The starting design is a 64-residue minibinder directed at an ABC transporter substrate-binding protein from a Gammaproteobacteria bacterium. It lays its first helix along a largely hydrophobic surface of target helices and strands, with its second helix alongside. All structures and outcomes here are model predictions, and none has been checked by experiment.

Target sequence: MATALESKALFLNDRESYFTAIEADLESFVDFTAVANVVMARYAADATPAQTQRFATILKTTLTRFYGASLVSYNGEELVFLPNPNPSDDPRADTVVSMELRGDINLQLRYQMFITDEDTWKLKNLSLAGINLGRQYYSQFSALMTEHDNDIDAVLDNWR

Starting design: SIFAILADIILEVFEGLLKEIKNPKYRRRMKNFLKNVFEKYKDRLSEKTVKRYEEILKKLDERE

Predicted structure:
């Protein structure tokens, strides 16, 4: 069976193949269009469908690189489900799945999940150690909007 | 491998999601979805993990 060493060797020697494989798994788990709408927040109404899709593609690359690089440092720490003591009865409410990554330090993860029109479940936001990543990326988007006079195409051209 | 780890993480999040869904209609749909996700990743998982999810899914079917 392939080991963590084999995956690290792929990262070191052929990063495009590594990130392409990570990206494929993330596409089955994350709805990057939904992520784009969360990140743009109030600006989402100002975006054309083409601009939203372009941003979703950019965020897919951004998050693939972030998550893929993070996984290289992963040493098999246990991921533990933390039950919500007050689960929602609302069938269409977004459902938060809380997990804790247990290692030298414990990191709490909150996965904001929703059901798509295709009856699949996908991620649209993640909180890591209490930090809402969608909100952090909104701060970046908003700052670029100010810098570029609310020109969404310029924001997308300059997304890091 | 890290790819087996990622498949494991994805399945654990969806299993956790099933535990959070209380509405019976959506629980049934989520059970079916979890089965599909498990079959997609099955060949990348350790034998221990495969056996674990096979038991989970079997118990869920028996309750229906």
């Amino acid at each position: 069976m392939a080991t963590a060493l084999e995956s690290k060797a792929l990262f070191l020697n052929d990063r495009e193949s590594y990130f392409t494989a990570i990206e494929a798994d993330l596409e089955s788990f994350v709805d990057f269009t939904a992520v784009a709408n969360v990140v743009m927040a109030r600006y989402a109404a100002d975006a054309t469908p083409a601009q939203t899709q372009r941003f979703a593609t950019i965020l897919k690359t951004t998050l693939t690189r972030f998550y893929g690089a993070s996984l290289v440092s992963y040493n098999g720490e246990e991921l533990v489900f933390l039950p919500n003591p007050n689960p929602s009865d609302d069938p269409r409410a977004d459902t938060v799945v809380s997990m804790e990554l247990r290692g030298d330090i414990n990191l709490q993860l909150r996965y904001q999940m929703f059901i798509t029109d295709e009856d699949t479940w996908k991620l649209k936001n993640l909180s890591l150690a209490g930090i809402n990543l969608g909100r952090q990326y909104y701060s970046q988007f908003s700052a670029l909007m100010t810098e570029h006079d609310n020109d969404i195409d310029a924001v997308l051209d300059n997304w890091r | 491998s890290i790819f087996a780890i990622l498949a494991d993480i994805i399945l654990e999040v969806f299993e956790g999601l099933l535990k959070e869904i209380k509405n019976p209609k959506y629980r049934r749909r989520m059970k079916n979805f979890l089965k599909n996700v498990f079959e997609k990743y099955k060949d990348r998982l350790s034998e221990k993990t495969v056996k674990r999810y096979e038991e989970i899914l079997k118990k869920l079917d028996e309750r229906e």

At one end of the first helix, binder Ile2 and Phe3 rest on target Tyr18. Further along, binder Val13, Phe14 and Leu17 cover a patch that includes target Phe29, Val97, Tyr111, Met113 and Trp121. From the second helix, binder Arg29 and Arg44 form salt bridges with target Asp119 and Asp25, respectively. Each variant is built on the current lead, initially this design, and compared with it.

The interaction made by the Glu20→Met, Arg29→Tyr, Met30→Ala variant is predicted to gain greatly in strength. Met20 gives up glutamate's hydrogen bond to the target Asn84 backbone but keeps target Phe81 and reaches Pro87 and Val97, greasy neighbors that suit methionine. Tyr29 trades the salt bridge for packing on target Ile115 and Asp119, and removes a positive charge near target Arg92. Ala30 largely withdraws from target Trp121. The individual contributions cannot be separated, and all three changes pass into the new lead.

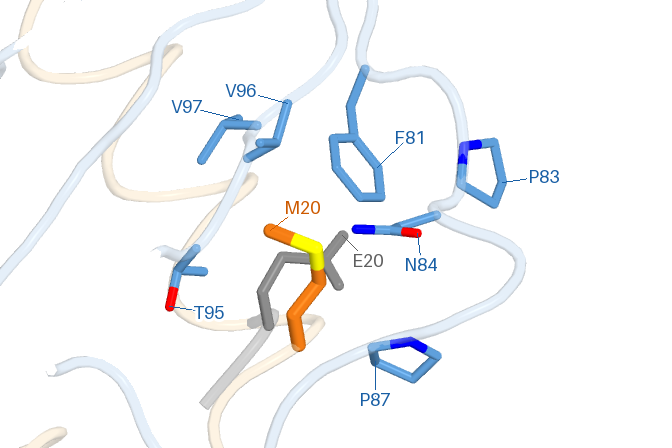
Glu20→Met beside target Phe81, Asn84 and Val97, with the old side chain gray, the new one orange and target residues blue. Here and below, any dashes link polar atoms that lie close in one sampled model; some don't hold up in repeat predictions, and the text doesn't count them.

With Ile21→Val, Tyr26→His and Ala30→Leu, the binder is expected to hold the target much more loosely. No reliable bound arrangement emerges, so only the old contacts can guide an explanation. Binder Ile21 leans on target Trp121, and Tyr26 on target Pro91 and Ile115. Smaller side chains may leave these surfaces poorly covered, while leucine adds bulk near Trp121. The lead stands.

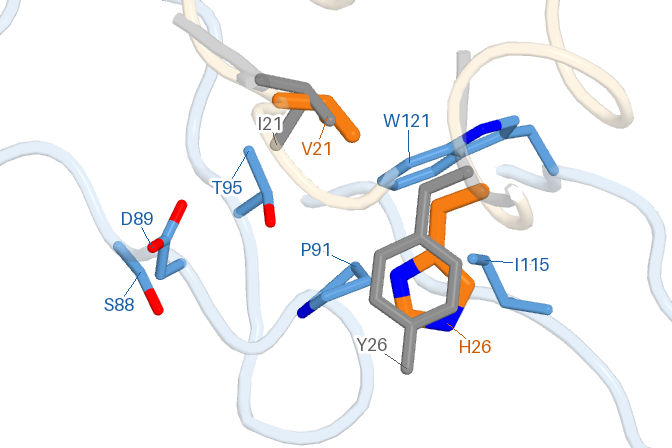
Tyr26→His and Ile21→Val laid onto the earlier pose, near target Pro91, Ile115 and Trp121.

Ile5→Lys, Leu6→Gln and Met20→Phe on the binder send predicted binding sharply down, leaving its placement uncertain. In the lead, Ile5 touches target Tyr74 and Leu6 touches target Asp25 and Leu26. Polar replacements probably weaken this packing, and a rigid ring may fit less easily than methionine beside target Phe81.

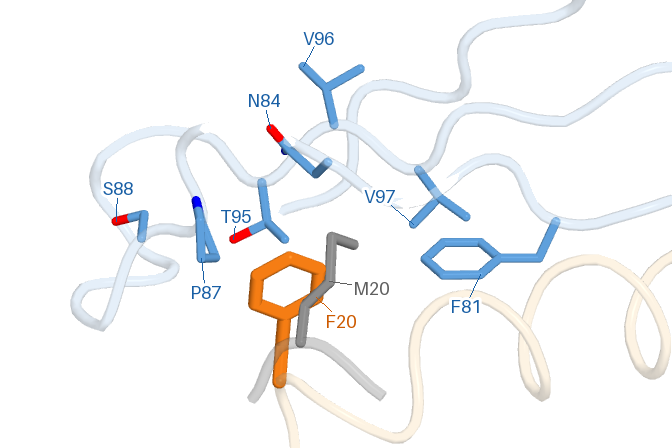
Met20→Phe laid onto the earlier pose, among target Phe81, Asn84 and Val97.

The modelled interaction of the Ile2→Val, Val37→Thr, Lys40→Asn variant gains strength over the current lead. Val2 retains the packing on target Ser7, Tyr18 and Ile22 and recovers a backbone hydrogen bond to Ser7 that the starting design also had. Binder Ile9 picks up target Tyr111. Positions 37 and 40 have no lasting target contact before or after. The shorter valine may seat the helix tip better, although indirect effects of the other changes are possible. This variant becomes the lead, with all three changes.

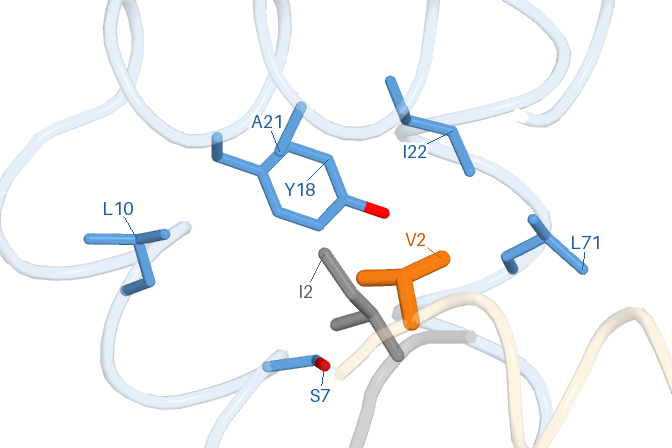
Ile2→Val next to target Ser7, Tyr18 and Ile22.

With Ile5→Val, Ile9→Met and Leu17→Tyr, the binder is predicted to attach far more loosely, and it cannot be positioned with confidence. Leu17 normally sits among target Thr95, Val97 and Trp121, where a large ring with a hydroxyl may not fit. The other changes reshape the side chains that meet target Tyr74, Leu79 and Tyr111.

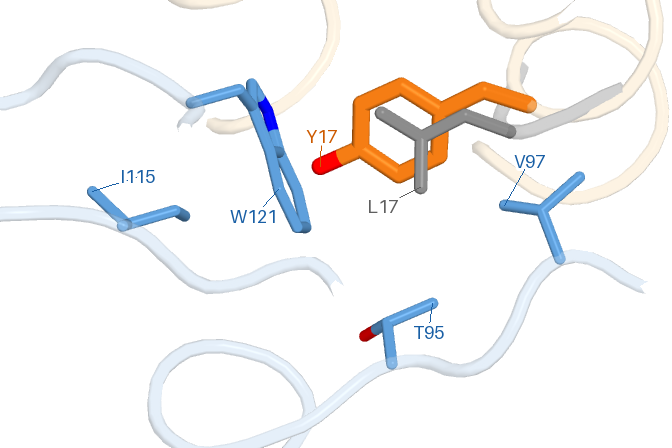
Leu17→Tyr laid onto the earlier pose, beside target Thr95, Val97 and Trp121.

Val13→Ile, Met20→Glu and Tyr29→Glu put computed binding far below that of the current lead. Glu20 restores the hydrogen bond to target Asn84 but loses target Val96 and Val97. Glu29 gives up tyrosine's packing on target Ile115 and its hydrogen bond to target Asp119, bringing a like charge near that aspartate. Ile13 exchanges target Val97 for Met99 and Met113, while binder Phe14 loses target Phe29. The recovered hydrogen bond apparently cannot offset the other effects.

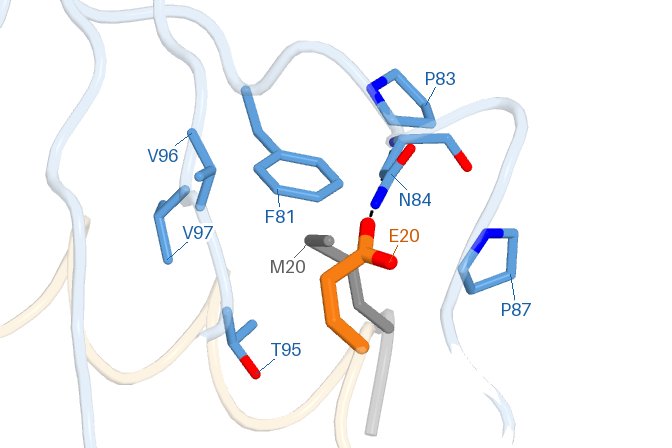
Met20→Glu near target Phe81, Asn84, Thr95 and Val97.

The interaction made by the Ile9→Phe, Val13→Ile, Phe14→Ile variant is predicted to lose strength. Phe9 leaves target Tyr111 but spreads onto target Leu71, Tyr74 and Leu109, and Ile13 again swaps target Val97 for a contact with Met113. Ile14, however, makes no lasting contact where phenylalanine bridged target Phe29, Met113 and Trp121. Losing that aromatic bridge plausibly outweighs the new packing.

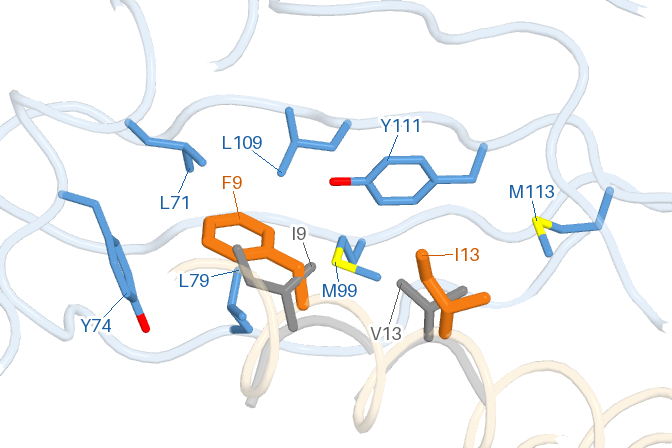
Ile9→Phe and Val13→Ile among target Leu71, Tyr74, Leu79, Tyr111 and Met113.

With Lys19→Glu, Met20→Gln and Tyr29→Arg, the expected grip on the target is much looser, and no dependable complex is obtained. Binder Lys19 and Met20 both lie on target Phe81 in the lead, and the replacements offer that ring less hydrocarbon surface. Arginine could pair with target Asp119, but would also return a positive charge to the vicinity of target Arg92.

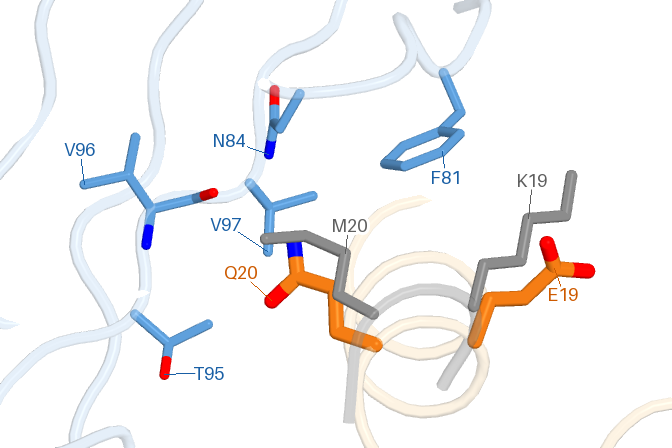
Met20→Gln and Lys19→Glu laid onto the earlier pose, near target Phe81 and Val97.

Leu17→Ile, Tyr29→Phe and Arg44→His bring predicted binding steeply down, with the binding geometry unresolved. Isoleucine branches closer to the backbone than leucine and may fit differently against target Val97 and Trp121. Phenylalanine lacks the hydroxyl that can bond to target Asp119, and histidine, short and mostly neutral, is unlikely to preserve the salt bridge to target Asp25.

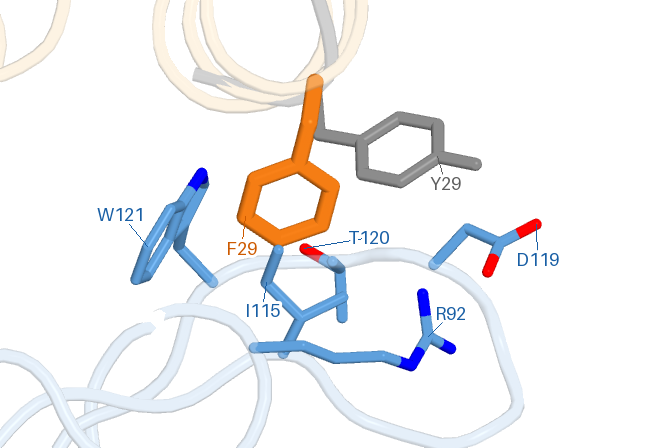
Tyr29→Phe laid onto the earlier pose, by target Ile115 and Asp119.

The computed interaction of the Ile10→Val, Glu12→Pro, Tyr29→Trp variant loses a great deal of strength, and the binder shifts on the target. Val10 still meets target Phe29. Trp29 keeps the packing on target Ile115 and Asp119 but not the hydrogen bond. Pro12 only grazes target Leu79, on which glutamate rested. Because proline cannot donate a backbone hydrogen bond, it may distort the first helix and contribute to the shift.

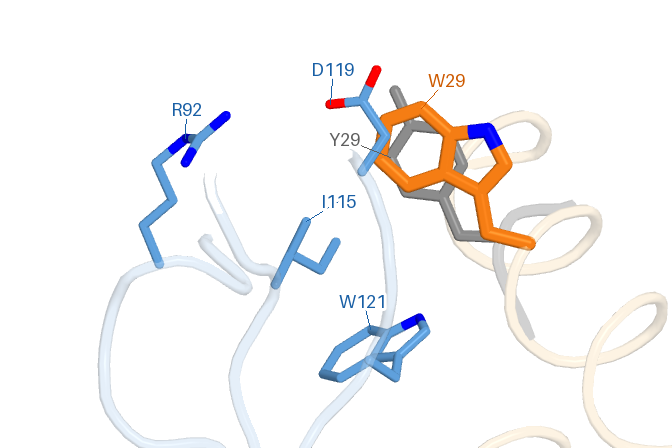
Tyr29→Trp beside target Arg92, Ile115 and Asp119.

With Val13→Leu, Ile21→Met and Phe33→Tyr, the binder is predicted to hold on far more loosely and has no well-defined position. Leucine may crowd target Val97 and Tyr111, consistent with the setbacks of both Ile13 variants. Methionine alters the shape presented to target Trp121, and tyrosine adds a hydroxyl where binder Phe33 meets target Ser28 and Phe29.

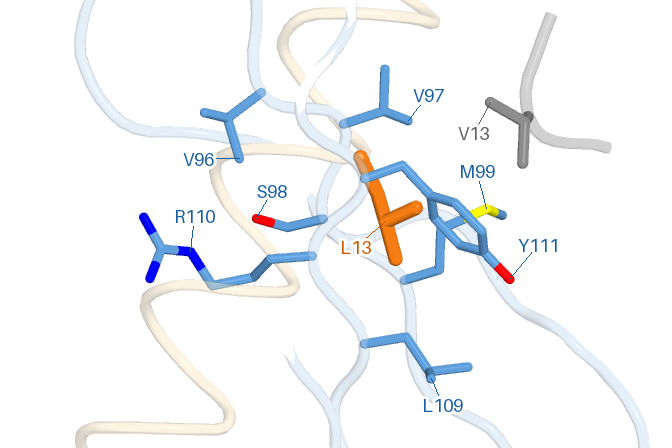
Val13→Leu laid onto the earlier pose, among target Val97, Met99 and Tyr111.

Ile9→Val, Ile21→Ala and Tyr29→Phe drive modelled binding far down relative to the current lead. No trustworthy complex results, but each change removes atoms from an existing contact. The first two shorten side chains resting on target Leu79, Tyr111 and Trp121, and the third again forfeits the hydroxyl beside target Asp119.

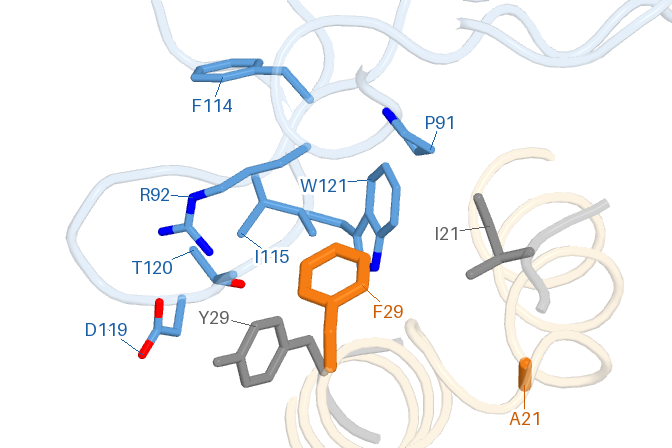
Tyr29→Phe and Ile21→Ala laid onto the earlier pose, near target Ile115, Asp119 and Trp121.

The interaction of the Ala4→Phe, Leu6→Arg, Tyr26→Phe variant is expected to lose much of its strength, and its docking is uncertain. Binder Ala4 has no regular target partner. Arg6 might pair with target Asp25, but puts a charge where leucine covered target Leu26. Phe26 could in principle keep both the ring packing and the backbone hydrogen bond to target Trp121, so the old contacts say little about its role.

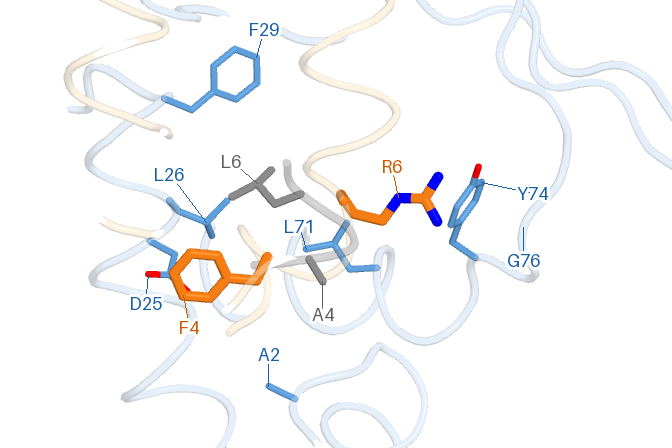
Leu6→Arg and Ala4→Phe laid onto the earlier pose, near target Asp25, Leu26 and Tyr74.

With Phe3→Lys, Leu6→Ile and Leu17→Trp, predicted binding is much looser, and no convincing placement is found. Tryptophan is probably too bulky for leucine's place among target Thr95, Val97 and Trp121. Isoleucine changes the branching against target Leu26, and any attraction between Lys3 and target Asp25 does not rescue the combination.

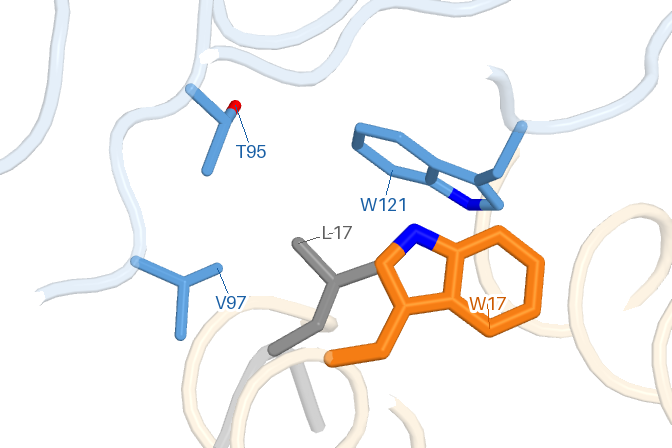
Leu17→Trp laid onto the earlier pose, against target Thr95, Val97 and Trp121.

Phe3→Leu, Tyr41→Phe and Arg44→Ser take predicted binding down from the current lead. Leu3 keeps the packing on target Asp25 and adds a backbone hydrogen bond to it. Phe41 loses what was only a faint contact with target Asp25 and Ser28. Ser44 no longer reaches Asp25, making the missing salt bridge the likeliest cause.

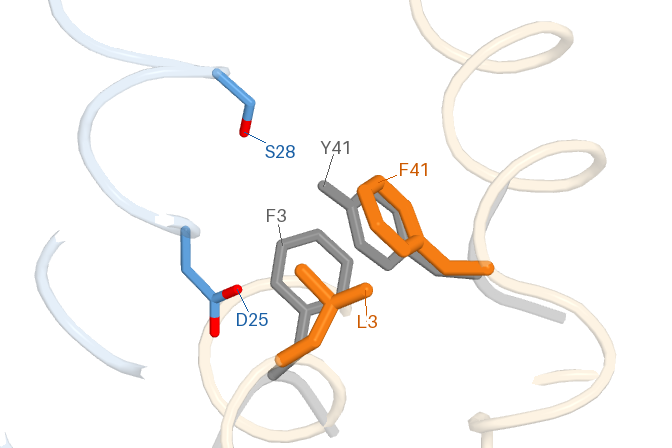
Phe3→Leu and Tyr41→Phe near target Asp25 and Ser28.

The interaction made by the Leu17→Ala, Met20→Gln, Tyr29→Glu variant is predicted to weaken greatly, with no clear mode of binding. Alanine would leave a gap beside target Val97 and Trp121, glutamine puts a polar group near target Phe81, and glutamate again risks repulsion from target Asp119.

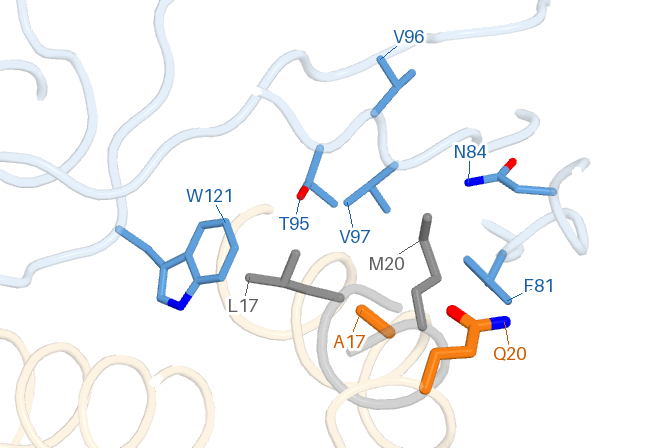
Met20→Gln and Leu17→Ala laid onto the earlier pose, near target Phe81, Val97 and Trp121.

The best design overall therefore carries Ile2→Val, Glu20→Met, Arg29→Tyr, Met30→Ala, Val37→Thr and Lys40→Asn. Its interface is modelled with confidence, and it is predicted to bind far better than the starting design.

Final design: SVFAILADIILEVFEGLLKMIKNPKYRRYAKNFLKNTFENYKDRLSEKTVKRYEEILKKLDERE

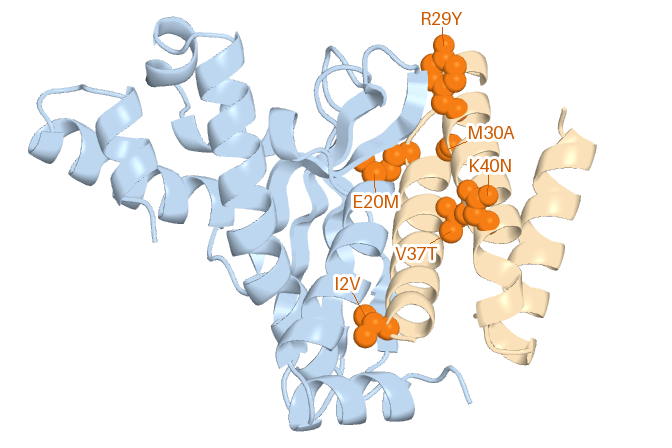
The whole final complex, with the target pale blue, the binder pale orange and side chains that differ from the start as orange spheres.

Since every variant combines changes, preferences at single positions remain inferences. The predictions favor a closely fitted hydrophobic face on the binder's first helix: valine at 2 against target Tyr18 and Ile22, leucine at 6 against Leu26, isoleucine at 9 against Leu79 and Tyr111, and a compact valine at 13 against Val97 and Tyr111. Around target Trp121, they favor an aromatic binder Phe14 together with aliphatic Leu17 and Ile21, while a flexible, nonpolar Met20 suits target Phe81 and Val97. On the second helix, binder Tyr26 covers target Pro91 and Ile115, Tyr29 both packs and hydrogen-bonds at target Asp119, and Arg44 supplies the charge for target Asp25.

The predictions argue against proline within the first helix, polar or charged side chains at binder positions 6 and 20, acidic ones at 29, and loss of the ring at 14 or the arginine at 44. Hydrophobicity alone does not appear sufficient, since variants with other nonpolar side chains at 13, 17 or 21 all fare worse, which suggests that this target is also particular about size and branching.